Target, a DUF427 domain-containing protein: MSRTQLIPGPDHPITVEPSTDSVTVTAGGTLVADTDKTLTLREASYPPVAYVPLAAVDPKVLQRSDTESYCPFKGSASYFDVVTDEGVIKDAAWTYEEPYDAVAPIAGHLAFYPDRVDISVDPAS

Starting antibody Fv: VH: QVQLVQSGAEVKKPGSSVKVSCKASGYAFHRYAISWVRQAPGQGLEWIGGIIPAFGSTNYNAKFQGRVTITVDKSTTTAYMELSSLRSEDTAVYFCARSAWEPSHDYFDVWGQGTTVTVSS VL: DIQMTQSPSSLSASVGDRVTITCKASQSILILLAWYQQKPGKAPKFLIYADGTLGSGVPDRFSGSGSGTDFTLTISSLQPEDFATYFCQQFLSLPTTFGQGTKLEIK

Predicted structure:
Amino acid sequence: MSRTQLIPGPDHPITVEPSTDSVTVTAGGTLVADTDKTLTLREASYPPVAYVPLAAVDPKVLQRSDTESYCPFKGSASYFDVVTDEGVIKDAAWTYEEPYDAVAPIAGHLAFYPDRVDISVDPAS
Amino acid sequence: QVQLVQSGAEVKKPGSSVKVSCKASGYAFHRYAISWVRQAPGQGLEWIGGIIPAFGSTNYNAKFQGRVTITVDKSTTTAYMELSSLRSEDTAVYFCARSAWEPSHDYFDVWGQGTTVTVSS
Amino acid sequence: DIQMTQSPSSLSASVGDRVTITCKASQSILILLAWYQQKPGKAPKFLIYADGTLGSGVPDRFSGSGSGTDFTLTISSLQPEDFATYFCQQFLSLPTTFGQGTKLEIK
Repeated sequence: MSRTQLIPGPDHPITVEPSTDSVTVTAGGTLVADTDKTLTLREASYPPVAYVPLAAVDPKVLQRSDTESYCPFKGSASYFDVVTDEGVIKDAAWTYEEPYDAVAPIAGHLAFYPDRVDISVDPAS
Repeated sequence: QVQLVQSGAEVKKPGSSVKVSCKASGYAFHRYAISWVRQAPGQGLEWIGGIIPAFGSTNYNAKFQGRVTITVDKSTTTAYMELSSLRSEDTAVYFCARSAWEPSHDYFDVWGQGTTVTVSS
Repeated sequence: DIQMTQSPSSLSASVGDRVTITCKASQSILILLAWYQQKPGKAPKFLIYADGTLGSGVPDRFSGSGSGTDFTLTISSLQPEDFATYFCQQFLSLPTTFGQGTKLEIK
């Protein structure tokens, strides 16, 4: 089933820009990611979202979820649980495995809900 | 079951404030936004503003900017809307409603039952 | 702000009728439009997103079409429970805005 695709424009702008800020993601004392190579996605009036390279995430702390969703501007989203010694944090992260052209750079990246994990950002010096 | 349950009716004097609550249950709260929409008697629907709980970020209709504050208590999955400097024109039913956020679609798939706020001089 | 104008403001119809309600945006909203049903004293209920997504429990006699500025809601065979007020909503840009409503009454 094809989904309707929309192209970002002045009424719904999207930008994706590299960042060298140091980003650390932890959950219940478990290190999930530590990287200075992220992307910042800015969309319309929404808050900026940090996209973390999948290669920077320990695969042992990720578990695929069966949750799916769709954005007409970005494509189909898949979700991951974060696995800790204290339990599983359901749907803590999302990813666009085949993002639309307008946001193609976010392929191979994850974004995290900041109220489900701890995200620490230190500006580049 | 997905549900938004609002606080009870309020009667207020002009110049005072009202704070309405919206308790969410039955869904992954962190994946959705909460908006507030009002309906004056015999009138249509008017968006007041909204909050994305996962980020704590808010957006307000410029008509209400400076008079409205929308907050959330994540531990109780409850959103709040406080409207200050009340006028008789603020008499309405106030609804909370959810929309998906990330990926966004800003239509409201679930609504609270409404809270009647009456402002009388 | 994007203005949403519905037509007609009210109409009378009989059970079994085909009913069409229109919604016009003051500028293109792509396909970012939703329809709601509201019965007296109740909250609005989500019916359909313009891409054809039906709300939970919404029967398939409800259909939506349109893009750009002109949108329609169609009820193919009106049922007694369909007598209500219908609203459209644009969600392309903030503030999200609603049409003034269409009251559908029993004839």

Residues are numbered sequentially along each chain, not by an antibody scheme. All structures and outcomes here are computed, and none comes from a binding measurement.

The site spans strands and loops rich in aromatics and prolines. CDR-H3 lies against target Y46, S69 to C71 and W94, with heavy-chain E102 reaching target K74 and Y96. CDR-H2 covers target P47 and P114, near the acidic D115, while CDR-H1 meets target Y79, D91 and Y113. Light-chain residues rest on target T4, L6, D11 and F73. Each mutant is compared with the baseline, the best design up to that point.

## Heavy-chain P53I

P53I in CDR-H2 makes the antibody more likely to bind, by the model, and becomes the baseline. Isoleucine, like proline, only grazes target D115. Nearby, heavy-chain A54 gains packing on target Y113 as heavy-chain W101 loses it, and heavy-chain K74 forms a salt bridge with target D115. The benefit seems indirect, perhaps because the loop settles differently without proline's ring.

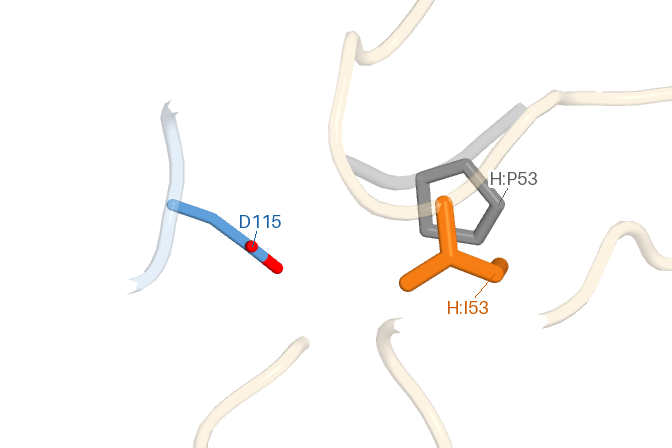
Heavy-chain P53I beside target D115, with the old side chain gray, the new one orange and target residues blue. Dashes in these pictures mark polar contacts in a single prediction; a bond that most other predictions lack is treated as absent in the text.

## Heavy-chain A54R

With A54R, predicted binding is far less likely, and the baseline stands. Alanine's methyl group sits against target Y113, whereas the arginine mutant cannot be placed reliably. The long, charged side chain probably lacks room.

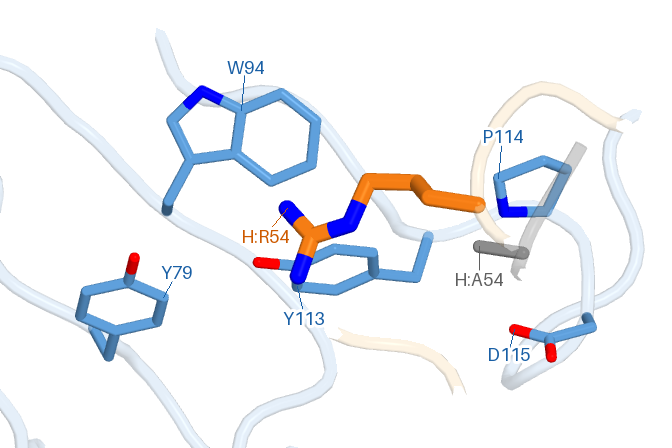
Heavy-chain A54R laid onto the baseline pose, with target Y79, W94, Y113, P114 and D115.

## Heavy-chain H105L+D106G

The model rates H105L+D106G less likely to bind, so neither substitution is kept. In the baseline CDR-H3, H105 hydrogen-bonds to the backbone of target Y70, and D106 to target Y46. L105 makes a backbone hydrogen bond to Y46 instead, while G106 has no stable contact. Heavy-chain E102 also loses its bond to target Y79, and heavy-chain P103 leaves target S69 and Y70. Either substitution could be shifting the loop.

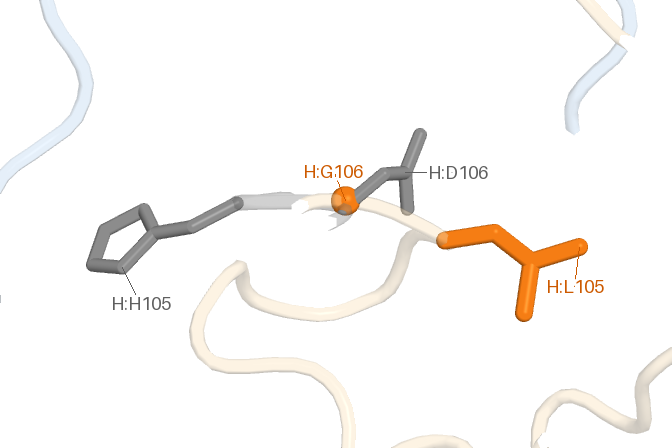
Heavy-chain H105L+D106G, with the old binder laid onto the new pose.

## Heavy-chain F55S

F55S is far less likely to bind in the model and is dropped. The phenylalanine ring lies against target P47 and P114, which serine scarcely reaches. Heavy-chain S104 also loses a hydrogen bond to target Y46, and light-chain L30 comes off target L6. Aromatic rings pack well on prolines, and new packing by heavy-chain A54 and W101 apparently cannot compensate.

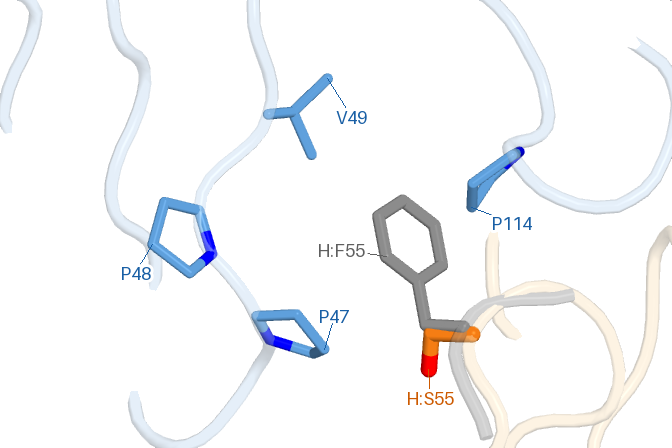
Heavy-chain F55S with target P47, P48, V49 and P114.

## Heavy-chain S99A

S99A leaves the predicted chance of binding about the same, and the baseline keeps serine. Neither residue makes a lasting target contact from this CDR-H3 position. Heavy-chain F55 picks up target V49, without evident benefit.

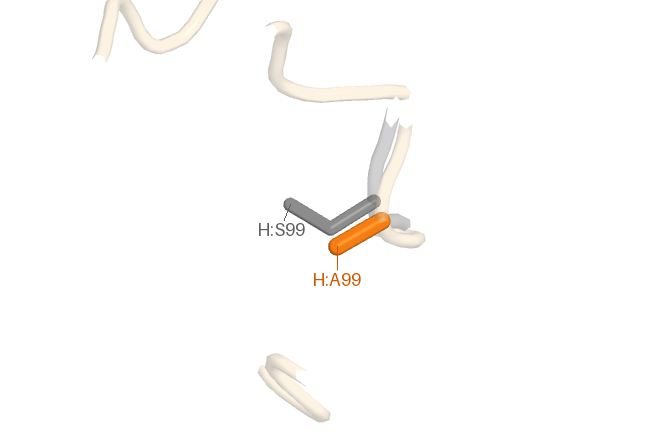
Heavy-chain S99A, with no target residue near enough to draw.

## Heavy-chain R31G + light-chain L30V

Together, R31G+L30V make binding far less likely by the model, and both are discarded. Heavy-chain R31 hydrogen-bonds to target Y79 and lies along Y79, D91 and Y113, while light-chain L30 touches target L6. The mutant has no dependable pose. Glycine removes a whole side chain from between two target tyrosines, a plausible cause, but the shorter valine may also contribute.

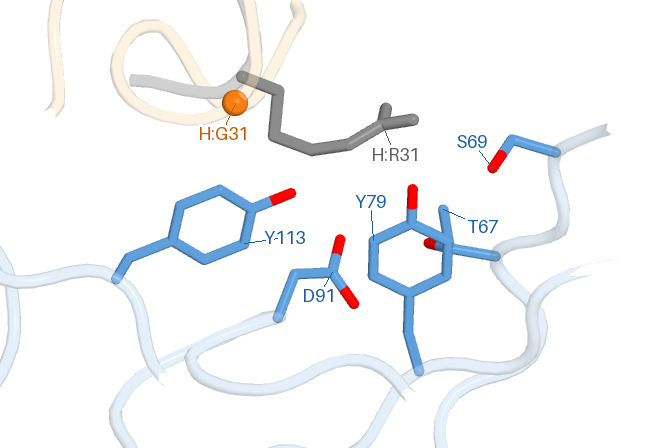
Heavy-chain R31G with target T67, S69, Y79, D91 and Y113.

## Heavy-chain A54P

A54P lowers the modelled likelihood of binding, so alanine stays. Proline still meets target Y113, and heavy-chain W101 regains that contact, but heavy-chain I52 and S57 both lose target P47. Proline's restricted backbone may bend CDR-H2 away from that surface.

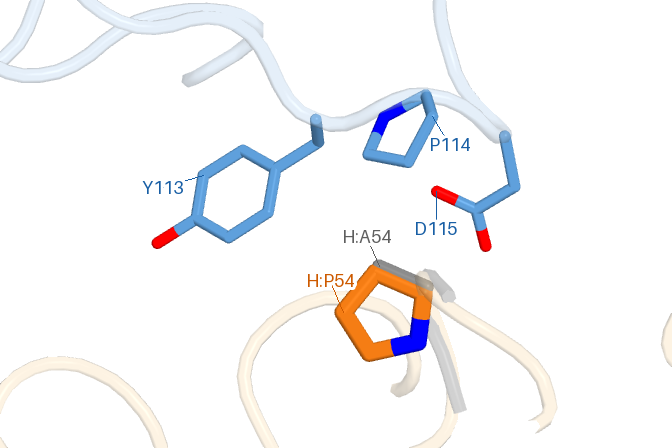
Heavy-chain A54P with target Y113, P114 and D115.

## Heavy-chain P103Y

The P103Y mutant is predicted to be far less likely to bind and is set aside. Proline fits against the target strand at S69, Y70 and C71. With tyrosine the model finds no convincing arrangement, which suggests that the ring is too bulky here.

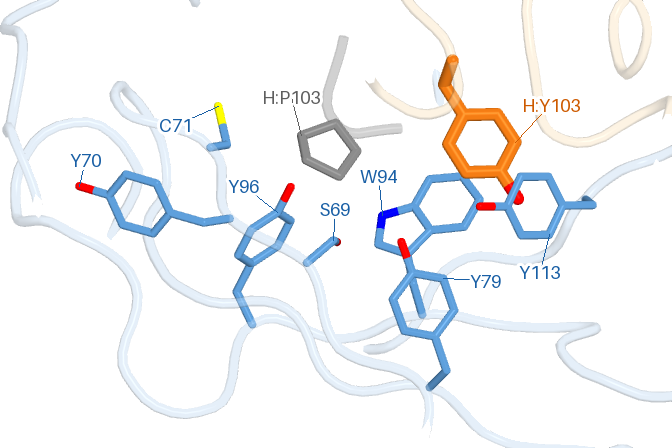
Heavy-chain P103Y laid onto the baseline pose, with target residues including S69, Y70 and C71.

## Heavy-chain E102L + light-chain L94Y

By the model, E102L+L94Y is less likely to bind, and the baseline holds. Heavy-chain E102, though close to the like-charged target E43, makes a salt bridge with target K74, hydrogen-bonds to Y96 and Y79, and rests on W94. Leucine keeps only glancing contacts, and heavy-chain S104 loses target Y46. Light-chain position 94 merely brushes the target with either residue. Lost polar contacts are the likelier explanation, although neither substitution is tested alone.

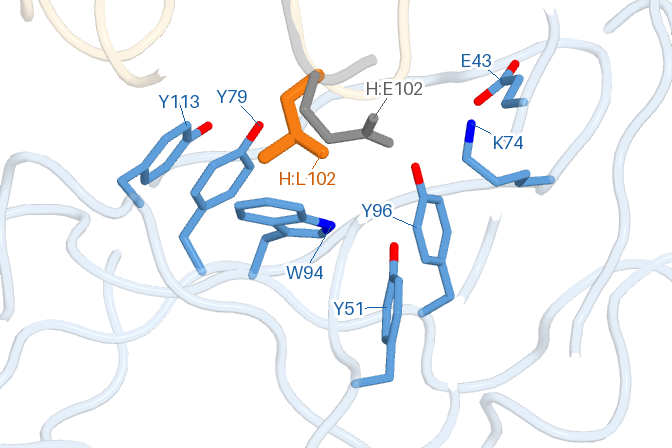
Heavy-chain E102L with target residues including E43, K74, Y79, W94 and Y96.

## Heavy-chain I52L + light-chain L32G

I52L+L32G comes out far less likely to bind in the prediction and is not retained. Heavy-chain I52 contacts target P47 in the baseline, and light-chain L32 spans target L6 and F73. The mutant's placement is uncertain. One substitution reshapes a hydrophobic side chain and the other removes one, so either could spoil the fit.

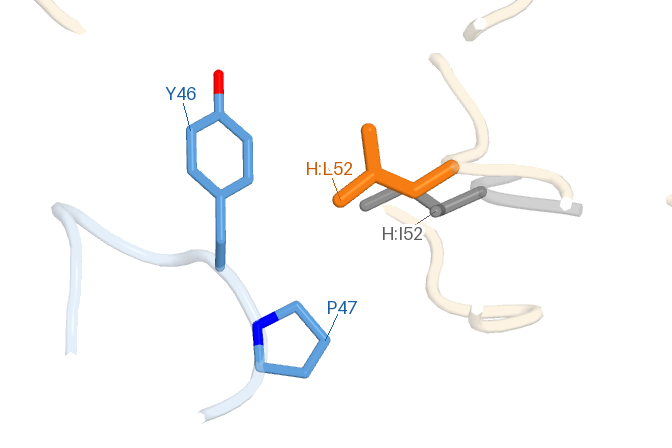
Heavy-chain I52L with target Y46 and P47.

## Heavy-chain P103T + light-chain T53S

With P103T+T53S, binding is more likely by the model, and both substitutions enter the baseline. Heavy-chain T103 keeps proline's contacts with target Y70 and C71 but gives up S69. Heavy-chain E102 trades its backbone hydrogen bond to target Y79 for one to target K74, gains a hydrogen bond to W94, and is no longer close to E43. Heavy-chain I52 gains packing on target Y46, while heavy-chain S104 loses its bond there.

Threonine may let CDR-H3 seat its glutamate with less repulsion. Light-chain position 53 has no steady contact before or after, but its contribution cannot be separated.

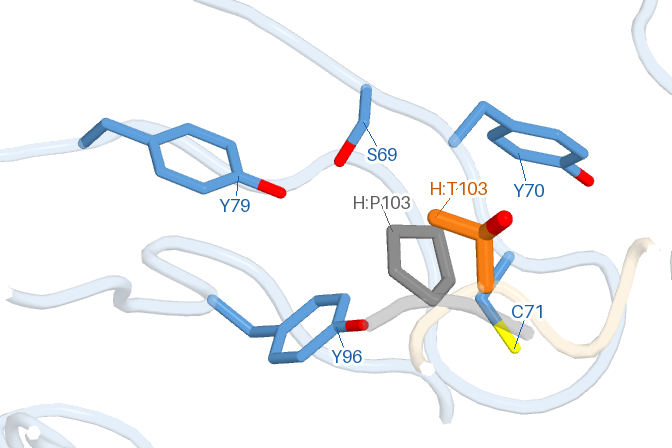
Heavy-chain P103T with target S69, Y70, C71, Y79 and Y96.

## Heavy-chain A54D

A54D makes modelled binding far less likely and is rejected. Aspartate keeps alanine's contact with target Y113, adds P114 and D115, and hydrogen-bonds to the D115 backbone. It also puts a negative charge beside that acidic residue, and the cost of doing so in a confined space probably outweighs the added contacts.

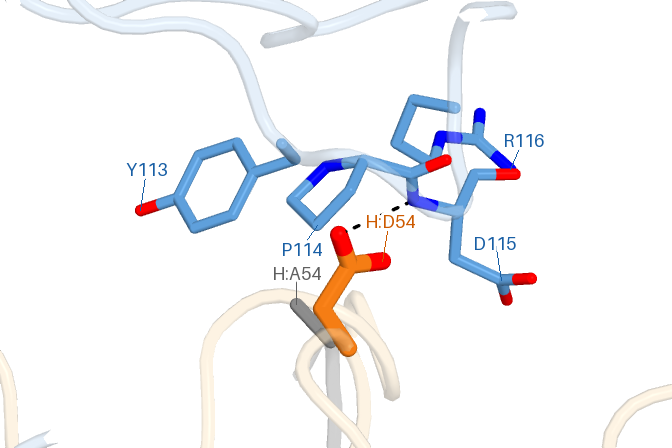
Heavy-chain A54D with target Y113, P114, D115 and R116.

## Heavy-chain A54G+F55V

The model finds A54G+F55V far less likely to bind, leaving the baseline unchanged. There, A54 touches target Y113 and F55 covers target P47, V49 and P114. The mutant yields no trustworthy pose. Both substitutions remove nonpolar surface, and glycine may also loosen the loop.

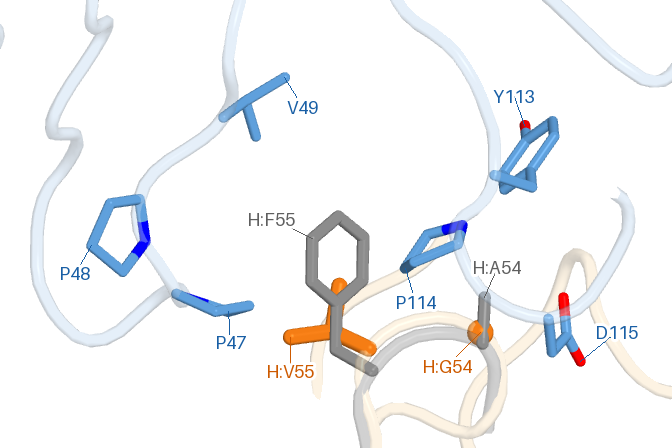
Heavy-chain A54G+F55V laid onto the baseline pose, with target residues including P47, V49, Y113 and P114.

## Heavy-chain A54G+F55W

For A54G+F55W, predicted binding is again far less likely, and neither substitution is kept. No reliable pose emerges, so a larger aromatic at the position facing target P47 and P114 does not rescue the glycine mutant. Because both pairs share A54G, neither shows how valine or tryptophan would fare alone.

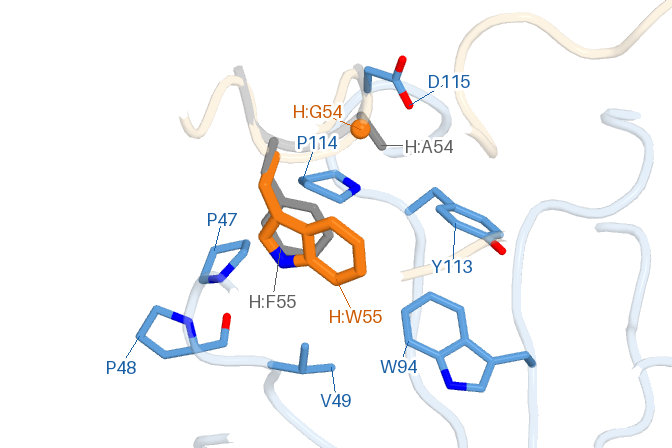
Heavy-chain A54G+F55W laid onto the baseline pose, with target residues including P47, V49, W94, Y113 and P114.

## What the predictions favor

The best design carries heavy-chain P53I+P103T and light-chain T53S. By the model, it is far more likely to bind than the starting antibody, and its interface is predicted with confidence.

Final sequence: VH: QVQLVQSGAEVKKPGSSVKVSCKASGYAFHRYAISWVRQAPGQGLEWIGGIIIAFGSTNYNAKFQGRVTITVDKSTTTAYMELSSLRSEDTAVYFCARSAWETSHDYFDVWGQGTTVTVSS VL: DIQMTQSPSSLSASVGDRVTITCKASQSILILLAWYQQKPGKAPKFLIYADGSLGSGVPDRFSGSGSGTDFTLTISSLQPEDFATYFCQQFLSLPTTFGQGTKLEIK

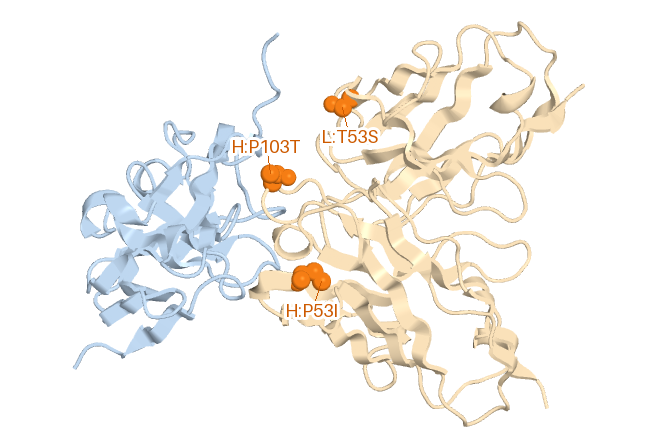
The final complex, with the target pale blue, the binder pale orange and side chains that differ from the start as orange spheres.

In CDR-H2, the predictions favor a close nonpolar fit: heavy-chain F55 over target P47, V49 and P114, alanine at 54 against target Y113, and isoleucine over proline at 53. In CDR-H3, they favor a compact residue at 103 against target Y70 and C71, with polar partners for the target's aromatics: E102 for W94 and Y96, and D106 for Y46.

Heavy-chain R31 on target Y79, heavy-chain I52 on target P47, and light-chain L30 and L32 on target L6 also appear worth keeping, although the evidence for these, as for E102 and D106, comes from paired substitutions. The clearest heavy-chain choices to avoid are charge or proline at 54, serine at 55, and a bulky ring such as tyrosine at 103.